# Mutating an antibody Fv against a bacterial YlxR domain-containing protein

The Fv covered a surface of the YlxR domain-containing protein formed by a patch near the N-terminus, an acidic central loop and helix, and the C-terminal helix with its short tail. All structures and effects reported here came from a model and, although plausible, have not been measured.

Target: MKRDRRPRRSCLGCNAADGQSALLRIVIEHSGELKVDRLGTGRGGYLHQMESCWESFLRRKSLYRAFRQEVTRPAKEKLVLALRAGY

Starting Fv: VH: EVQLVQSGAEVKKPGASVKVSCKASGFDILNNQIHWVRQRPGQGLEWIGWINARNGETMFDPKFQGKARITVDASISTAYLELSRLRSDDTAVYYCSRPGGIYWGQGTLVTVSS VL: AVVMTQTPLSLPVTLGQPASISCKSSQSDLKEYGSLAINWFQQRPGQSPKRLIYLLSKRDSGVPDRFSGSGSGTDFTLKISRVEAEDLGVYYCWQLGKTSSTFGQGTKLEIK

Modelled complex:
């Protein structure tokens, strides 16, 4: 496999820095809905594929720094359900 | 192309153990849970448990706690299901899958008979 | 523990007619996140399960639009608008929670 040369990013759940190949890229739409960024362009946040990181992500009080807008608890919950469903 | 390729059929006697492998290709096993599911003859699907390959964390249905062990060898992109103290009612096809069942292995028949 | 009850267990159909399969959750992980992650699968004889629907109503790539999923609360439905011969097999719902994961018993779709 090619080594990932992209900058390291912090996980929105555990705050640990990691290579981007180890993280899911999460973007926010202007509606406030969170989505996994499979094929699009987007900046926002990164999240490990781990339940412990999802639990910490749900408990975060503010994600404004990552997304430049407020993120609601229901939006976070909807994303975690999608991750469990195998997005 | 994402694939999960499982080890071949096994025939075991009651009391023995079996270890089924599931080799992942087309994705990084460290970035996924691997789930194990069984299907006894003529019956439906039963979830066994999952492993997170990154940190070794596992979760099991209570029915399989202490019976099943799930491990991963990330260096060869392979997850394993080990079943101990086999009984005839452990006869089943055992599947590995990615989260939510998006991809499945081809299944491994384990037959337990005296 | 969650029990997922599918009905019917056997569903004889006429080709070209609709089919509807029900799945009901016994409880209660709904309290944690408001709804369950519900996926639907088709299993043809001798094959691995194939996912059709994820997260209640989203079709996987390549799944015909005659398949649809819906539901709310603890009651969920898979519908096939017009059954084709290739649709025959067994269908499963799968509830995916944080600490538990449960399949329904399966519904065998077969020719009348």
């Amino acid at each position: 496999m090619k080594r990932d040369r992209r900058p390291r990013r912090s996980c929105l759940g555990c705050n640990a820095a990691d290579g981007q190949s180890a993280l899911l890229r999460i973007v926010i739409e202007h509606s406030g809905e969170l989505k996994v960024d499979r094929l699009g362009t987007g900046r926002g946040g990164y999240l490990h594929q781990m339940e412990s990181c999802w639990e910490s992500f749900l408990r975060r009080k503010s994600l404004y720094r990552a997304f430049r807008q407020e993120v609601t608890r229901p939006a976070k919950e909807k994303l975690v359900l999608a991750l469990r469903a195998g997005y | 192309e994402v694939q999960l390729v499982q080890s071949g059929a096994e025939v075991k006697k009651p009391g023995a153990s079996v270890k089924v492998s599931c080799k992942a290709s087309g994705f990084d096993i460290l970035n996924n849970q691997i789930h194990w599911v069984r299907q006894r003859p003529g019956q439906g699907l039963e979830w066994i448990g999952w492993i997170n390959a990154r940190n070794g964390e596992t979760m099991f249905d209570p029915k399989f706690q202490g019976k099943a062990r799930i491990t991963v060898d990330a260096s060869i992109s392979t997850a394993y299901l080990e079943l101990s103290r086999l009984r005839s009612d452990d006869t089943a096809v055992y599947y590995c899958s990615r989260p939510g069942g998006i991809y499945w292995g081809q299944g491994t028949l384990v037959t337990v008979s005296s | 523990a969650v029990v997922m009850t599918q009905t019917p267990l056997s569903l004889p159909v006429t080709l070209g007619q609709p089919a509807s399969i029900s799945c009901k959750s016994s409880q209660s992980d709904l309290k944690e996140y408001g709804s369950l992650a519900i996926n639907w699968f088709q299993q043809r004889p001798g094959q691995s399960p194939k996912r059709l629907i994820y997260l209640l109503s989203k079709r996987d790539s390549g799944v015909p639009d005659r398949f649809s999923g819906s539901g709310s609360g603890t009651d969920f439905t898979l519908k096939i608008s017009r059954v084709e011969a290739e649709d025959l097999g067994v269908y499963y719902c799968w509830q995916l929670g944080k600490t538990s994961s449960t399949f329904g018993q399966g519904t065998k779709l077969e020719i009348k």

Numbering ran sequentially along each chain. Binder residues are marked VH or VL, and unmarked residues belong to the target. Each mutant was compared with the baseline, the best design up to that point.

## 1. VL 39 and 55

Mutating VL asparagine 39 to arginine (CDR-L1) and VL leucine 55 to isoleucine (CDR-L2) made predicted affinity fall sharply. VL Asn39 had hydrogen-bonded to the Ala85 backbone, and VL Leu55 had rested on Leu81, Ala82 and Ala85. The mutant could not be placed reliably, perhaps because arginine crowded this helix end.

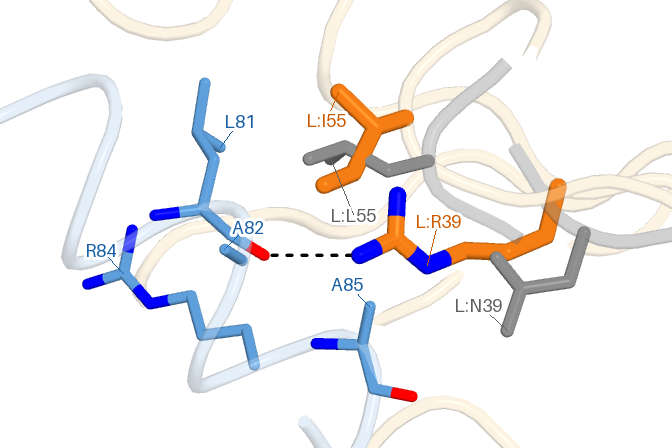
VL Arg39 and VL Ile55 near Leu81, Ala82 and Ala85, with old side chains gray, new ones orange and the target blue. Dashes in these pictures mark polar contacts in a single prediction; the description keeps to bonds found in a majority of the models.

## 2. VH 52 and 102, VL 97

VH asparagine 52 to aspartate (CDR-H2), VH isoleucine 102 to valine (CDR-H3) and VL glycine 97 to leucine (CDR-L3) together came out ahead in the prediction. VH Asp52 stayed against Met50, while its hydrogen bond moved from the Gln49 backbone to that of Glu51, plausibly because carboxylates accept backbone NH groups well. The other two positions remained peripheral, and VL Tyr33 and VL Leu36 gained contact with Lys78. All three mutations were kept.

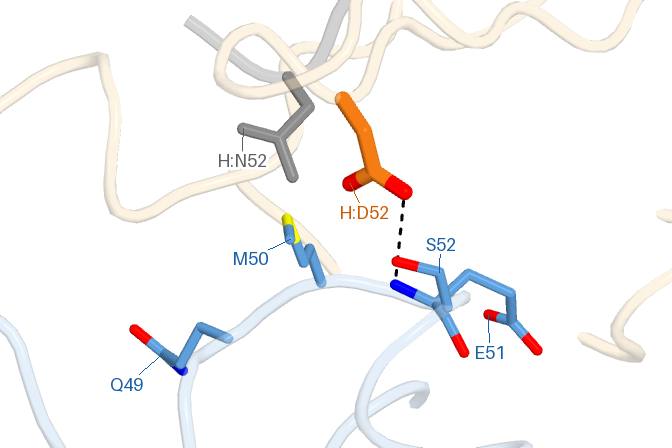
VH asparagine 52 to aspartate beside Gln49, Met50 and Glu51.

## 3. VH 100, VL 39

With VH glycine 100 to phenylalanine (CDR-H3) and VL asparagine 39 to leucine, the design ranked worse. The glycine had grazed Arg84, Ala85 and Gly86, whereas neither new residue held a stable contact. Leucine could not replace the hydrogen bond to Ala85, and VL Arg51 in the framework lost its bond to Gly86.

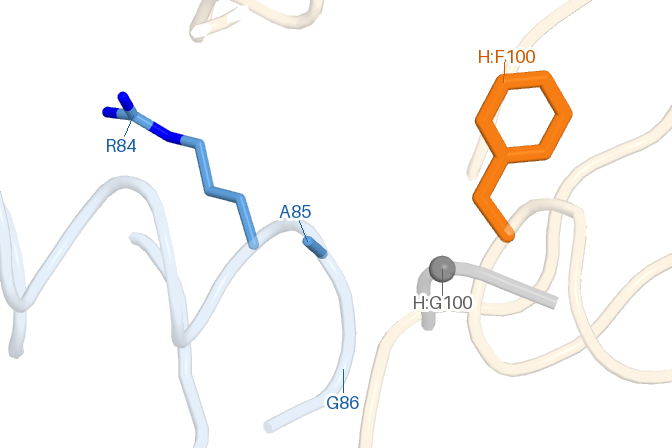
VH glycine 100 to phenylalanine near Arg84, Ala85 and Gly86.

## 4. VH 31 and 55

Predicted affinity decreased for VH asparagine 31 to phenylalanine (CDR-H1) with VH asparagine 55 to leucine (CDR-H2). The ring lay against Asp18 and His48 instead of Ala22, and the leucine gave up a hydrogen bond to Ser52. The new packing apparently did not repay these losses.

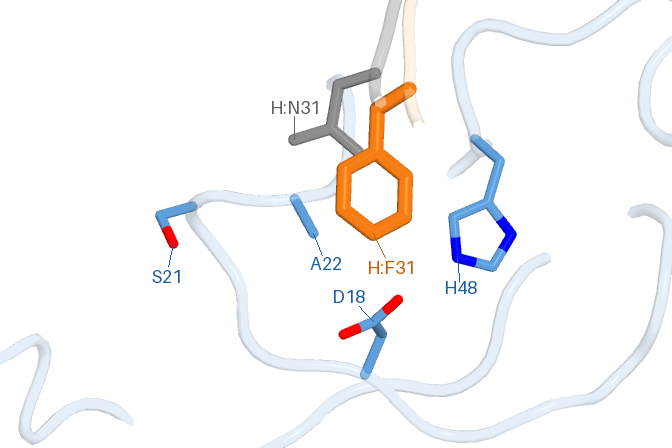
VH asparagine 31 to phenylalanine among Asp18, Ala22 and His48.

## 5. VH 33, VL 98

VH glutamine 33 to arginine (CDR-H1) plus VL lysine 98 to glutamate (CDR-L3) had a strongly negative predicted effect. No dependable complex emerged. The lysine had lain against Glu51 and formed a salt bridge with Glu55, so glutamate probably introduced repulsion, although the arginine may also have contributed.

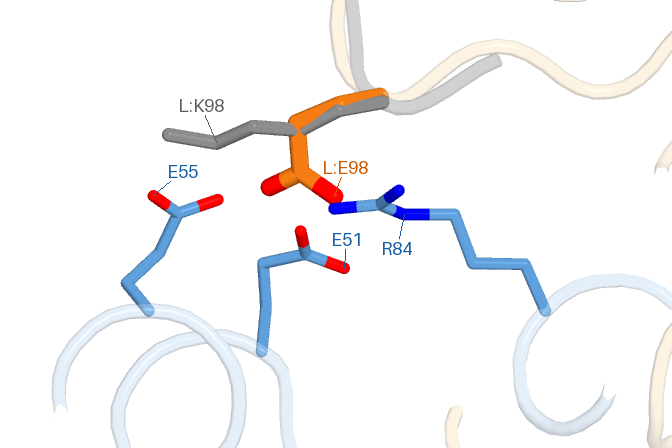
VL lysine 98 to glutamate, overlaid on the earlier pose near Glu51, Glu55 and Arg84.

## 6. VH 33 and 50, VL 36 and 96

VH glutamine 33 to lysine, VH tryptophan 50 to lysine (CDR-H2), VL leucine 36 to alanine (CDR-L1) and VL leucine 96 to tryptophan (CDR-L3) came out far behind in the prediction. The pose became uncertain. VH Trp50 had covered Glu51 and VL Leu36 had met Lys78, and adding positive charge near Glu51 did not rescue the combination.

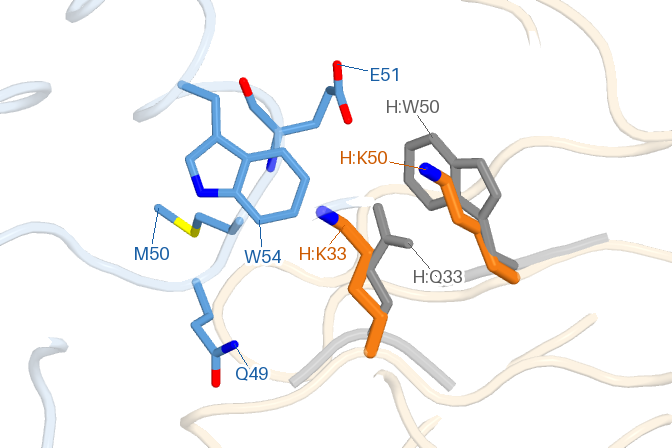
VH Lys33 and VH Lys50 overlaid on the earlier pose near Gln49, Met50 and Glu51.

## 7. VL 33 and 54

Predicted affinity fell with VL tyrosine 33 to leucine (CDR-L1) and VL tyrosine 54 to phenylalanine (framework). The phenylalanine preserved contact with Tyr87. The leucine kept Lys78 but exchanged Pro74 for Glu77, suggesting that a ring covered this helix better.

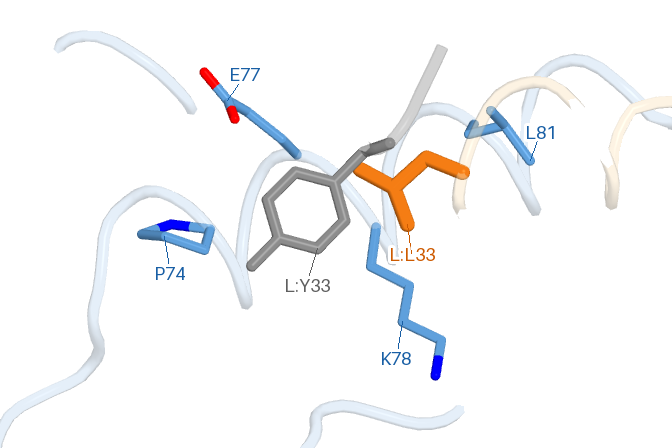
VL tyrosine 33 to leucine beside Pro74, Glu77 and Lys78.

## 8. VH 56, VL 32, 34 and 99

The predicted effect was positive for VH glycine 56 to serine (CDR-H2), VL glutamate 32 to aspartate and VL glycine 34 to leucine (both CDR-L1), and VL threonine 99 to serine (CDR-L3). Of these, only VL Leu34 engaged the target, adding hydrophobic packing against Leu81, a plausible source of the gain. Hydrogen bonds also formed from VL Tyr33 to Glu77 and from VH Asn31 to the Ser21 backbone. This mutant became the baseline.

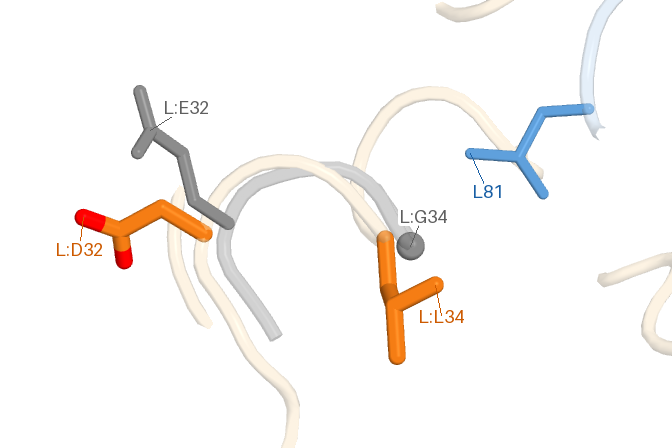
VL glycine 34 to leucine and VL glutamate 32 to aspartate, shown with Leu81.

## 9. VH 33, VL 33

Changing VH glutamine 33 to phenylalanine and VL tyrosine 33 to arginine ranked far worse. The binding mode was unresolved. The tyrosine had spanned Pro74, Glu77 and Lys78, where arginine might be repelled by the lysine, and the phenylalanine replaced a polar group near Glu51.

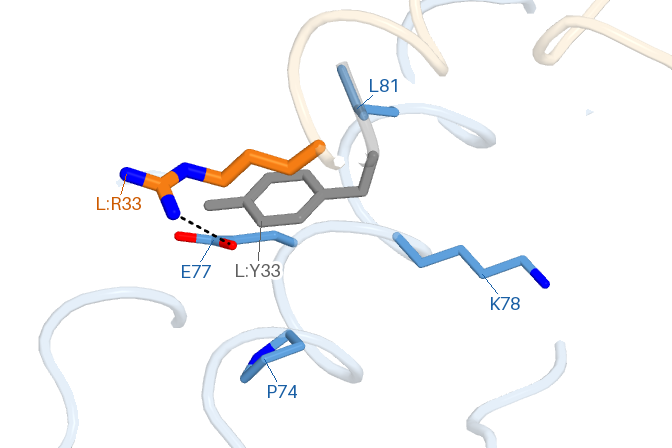
VL tyrosine 33 to arginine near Pro74, Glu77 and Lys78.

## 10. VH 31, VL 33 and 96

Predicted affinity decreased steeply with VH asparagine 31 to serine, VL tyrosine 33 to leucine and VL leucine 96 to asparagine. VH Ser31 bonded through its backbone to Gln49 instead of reaching Ser21. VL Leu33 lost Lys78 and the hydrogen bond to Glu77, VL Asn96 withdrew from Arg84, and the salt bridge from VL Lys31 to Glu77 disappeared.

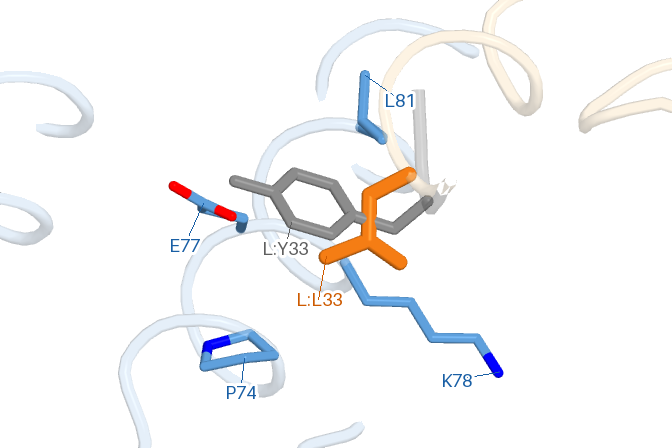
VL tyrosine 33 to leucine, shown with Pro74, Glu77, Lys78 and Leu81.

## 11. VH 55 and 57, VL 96 and 97

VH asparagine 55 to phenylalanine, VH glutamate 57 to glutamine (CDR-H2), VL leucine 96 to glutamine and VL leucine 97 to isoleucine left predicted affinity about level. VH Phe55 retained Met50 while VH Gln57 took over hydrogen bonding to Ser52. VL Gln96 still met Arg84, and new backbone bonds to that residue may have offset the loss of the salt bridge between VL Lys98 and Glu55. The baseline was retained.

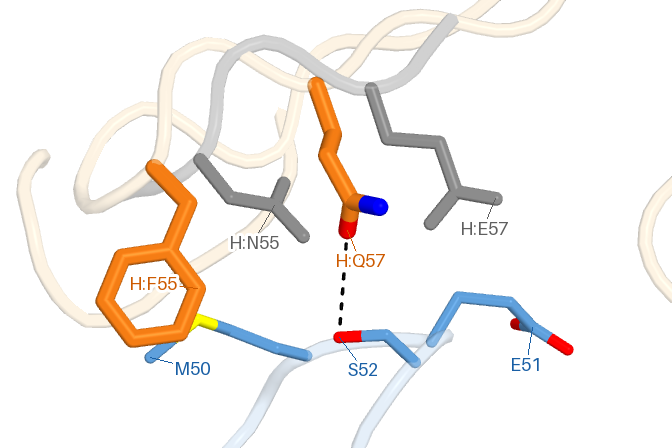
VH Phe55 and VH Gln57 beside Met50, Glu51 and Ser52.

## 12. VH 54 and 57, VL 37 and 98

VH arginine 54 to glutamine (CDR-H2), VH glutamate 57 to asparagine, VL alanine 37 to proline (CDR-L1) and VL lysine 98 to tryptophan came out far behind in the prediction. No pose was credible. The mutations removed the charges that had paired with Asp18 and Glu55, and proline may have distorted its loop.

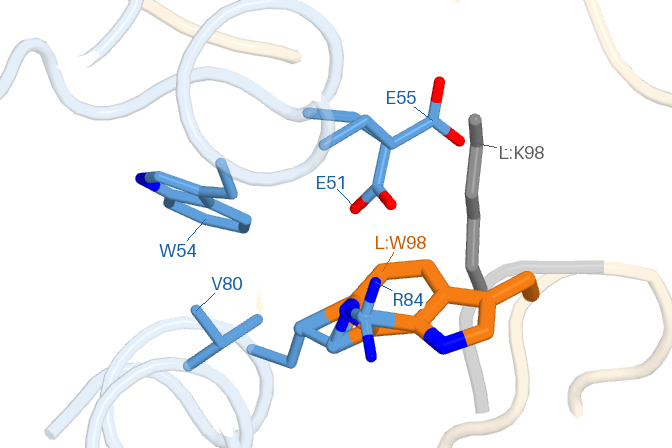
VL lysine 98 to tryptophan near Glu51, Trp54, Glu55 and Arg84.

## 13. VH 54, VL 34 and 55

For VH arginine 54 to methionine, VL leucine 34 to isoleucine and VL leucine 55 to tryptophan, predicted affinity fell heavily. The model found no trustworthy arrangement. Methionine could not pair with Asp18, and tryptophan may have been too large where leucine had met Ala82 and Ala85.

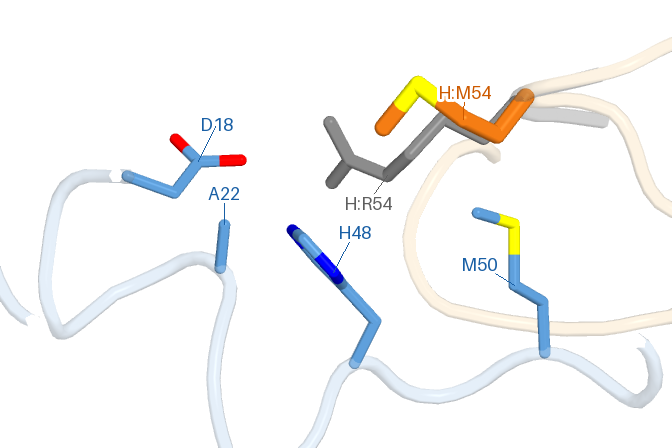
VH arginine 54 to methionine, overlaid on the earlier pose near Asp18, His48 and Met50.

## 14. VH 99, VL 30

Predicted affinity rose with VH proline 99 to glutamine (CDR-H3) and VL leucine 30 to valine (CDR-L1). The proline had only skimmed the target, but glutamine hydrogen-bonded to the Leu83 and Arg84 backbone and lay against Gly86, probably capping free carbonyls at the helix end. VL Val30 made no lasting contact. VH Gln33 bonded to Glu51 and VH Val102 settled against Gly86 and Tyr87, although the salt bridges to Asp18 and Glu77 were lost. Both mutations were carried forward.

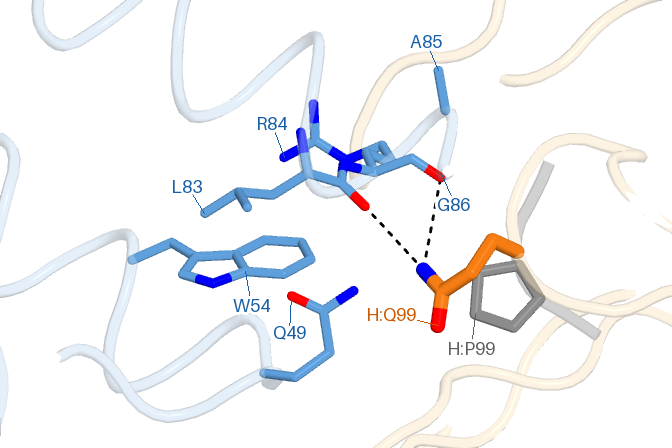
VH proline 99 to glutamine beside Leu83, Arg84 and Gly86.

## 15. VH 31, 52 and 54

VH asparagine 31 to glutamine, VH aspartate 52 to lysine and VH arginine 54 to histidine ranked much worse. The pose shifted, moving VH Gln31 to Met50 and VH His54 to Glu51, Ser52 and Glu55. VH Lys52 paired with Glu55 but approached the like charge of Arg84, while VH Trp50 left Glu51 and VH Gln99 lost its bond to Leu83.

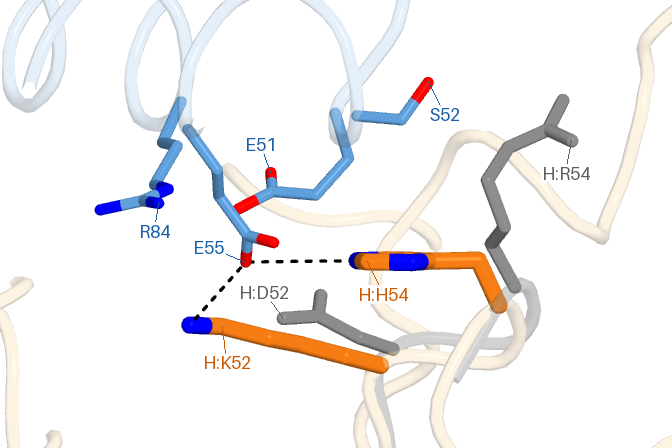
VH Lys52 and VH His54 near Glu51, Glu55 and Arg84, with the old binder overlaid on the new pose.

## 16. VH 54 and 102, VL 55

The predicted effect of VH arginine 54 to isoleucine, VH valine 102 to isoleucine and VL leucine 55 to isoleucine was strongly negative. VH Ile54 added contact with Ala22 and VL Ile55 with Ala85, but VH Ile102 drew away from Gly86 and Tyr87. The hydrogen bonds of VH Gln99 and VH Gln33 were lost, which probably outweighed the extra packing.

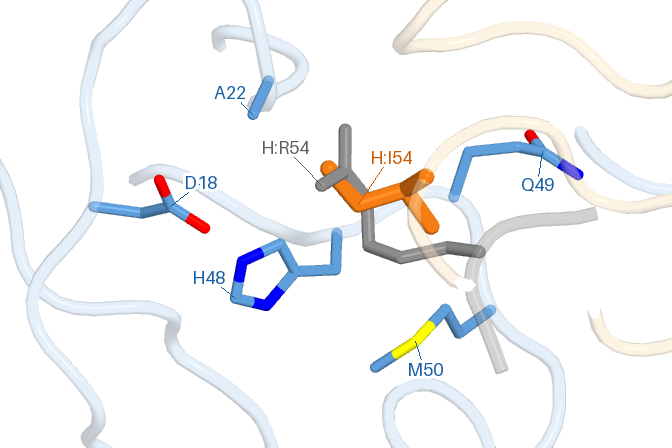
VH arginine 54 to isoleucine near Asp18, Ala22 and Met50.

## 17. VH 100, VL 33 and 54

VH glycine 100 to glutamate, VL tyrosine 33 to phenylalanine and VL tyrosine 54 to phenylalanine greatly decreased predicted affinity. The complex was poorly defined. VH Gly100 had bonded backbone to backbone with Arg84 and Ala85, an approach that may leave no room for a side chain. The missing tyrosine hydroxyls could also have mattered.

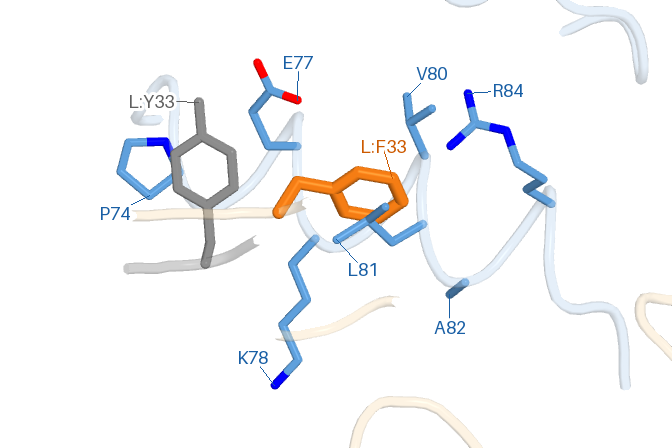
VL tyrosine 33 to phenylalanine, overlaid on the earlier pose near Pro74, Glu77 and Lys78.

## 18. VH 55, VL 97

With VH asparagine 55 to alanine and VL leucine 97 to tryptophan, the design came out well behind in the prediction. Alanine scarcely reached Met50, and tryptophan lost the leucine's light contact with Leu81 and Arg84. VH Gln99 and VH Gln33 again lost their hydrogen bonds, for reasons the local contacts did not explain.

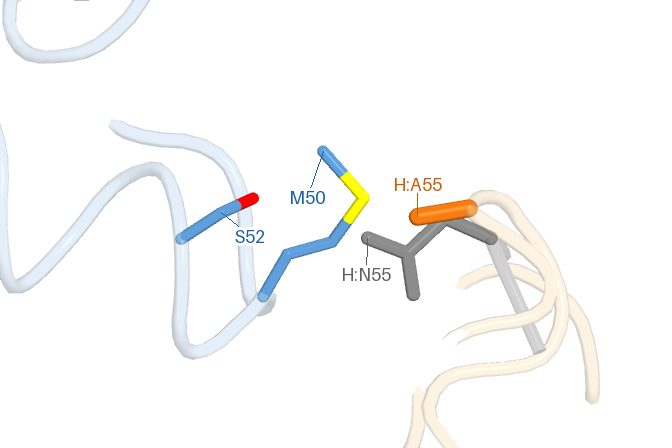
VH asparagine 55 to alanine near Met50 and Ser52.

## The final design and what the target favors

Mutant 14, which included the mutations of mutants 2 and 8, was the best design. It ranked far better than the start, with a confidently modelled interface.

Final Fv: VH: EVQLVQSGAEVKKPGASVKVSCKASGFDILNNQIHWVRQRPGQGLEWIGWIDARNSETMFDPKFQGKARITVDASISTAYLELSRLRSDDTAVYYCSRQGGVYWGQGTLVTVSS VL: AVVMTQTPLSLPVTLGQPASISCKSSQSDVKDYLSLAINWFQQRPGQSPKRLIYLLSKRDSGVPDRFSGSGSGTDFTLKISRVEAEDLGVYYCWQLLKSSSTFGQGTKLEIK

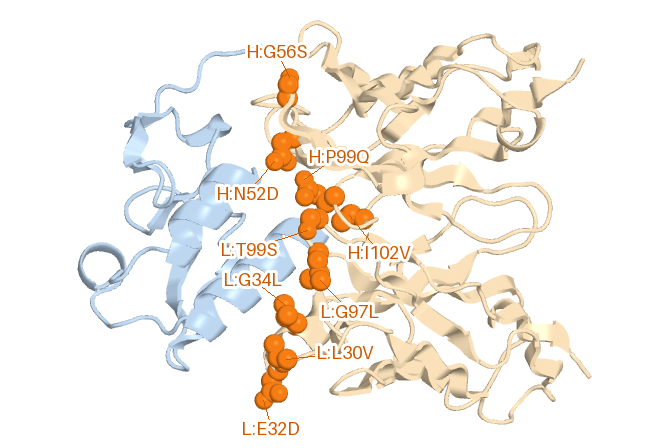
The final complex, with the target pale blue, the binder pale orange and the side chains that differ from the start as orange spheres.

No mutation was tested alone, so these preferences are inferences. At the target's C-terminal helix end, the predictions favored backbone hydrogen bonding by VH Gln99, VH Gly100 and VL Arg51, with VH Val102 and VL Tyr54 against Tyr87. Along that helix, they favored tyrosine at VL 33 and leucines at VL 34, 36, 55 and 96.

At the acidic central patch, they favored VL Lys98 opposite Glu55, with VH Gln33, VH Trp50 and VH Asp52 around Glu51. VH Arg54 and VH Asn55 covered Met50, and VH Asn31 reached Ser21.

The predictions argued against a side chain at VH 100, replacing VH Arg54, acidic or bulky aromatic residues at VL 98, and added positive charge at VH 33, 50 or 52. They also disfavored extra hydrophobic contact that came at the cost of the hydrogen bonds to the helix end.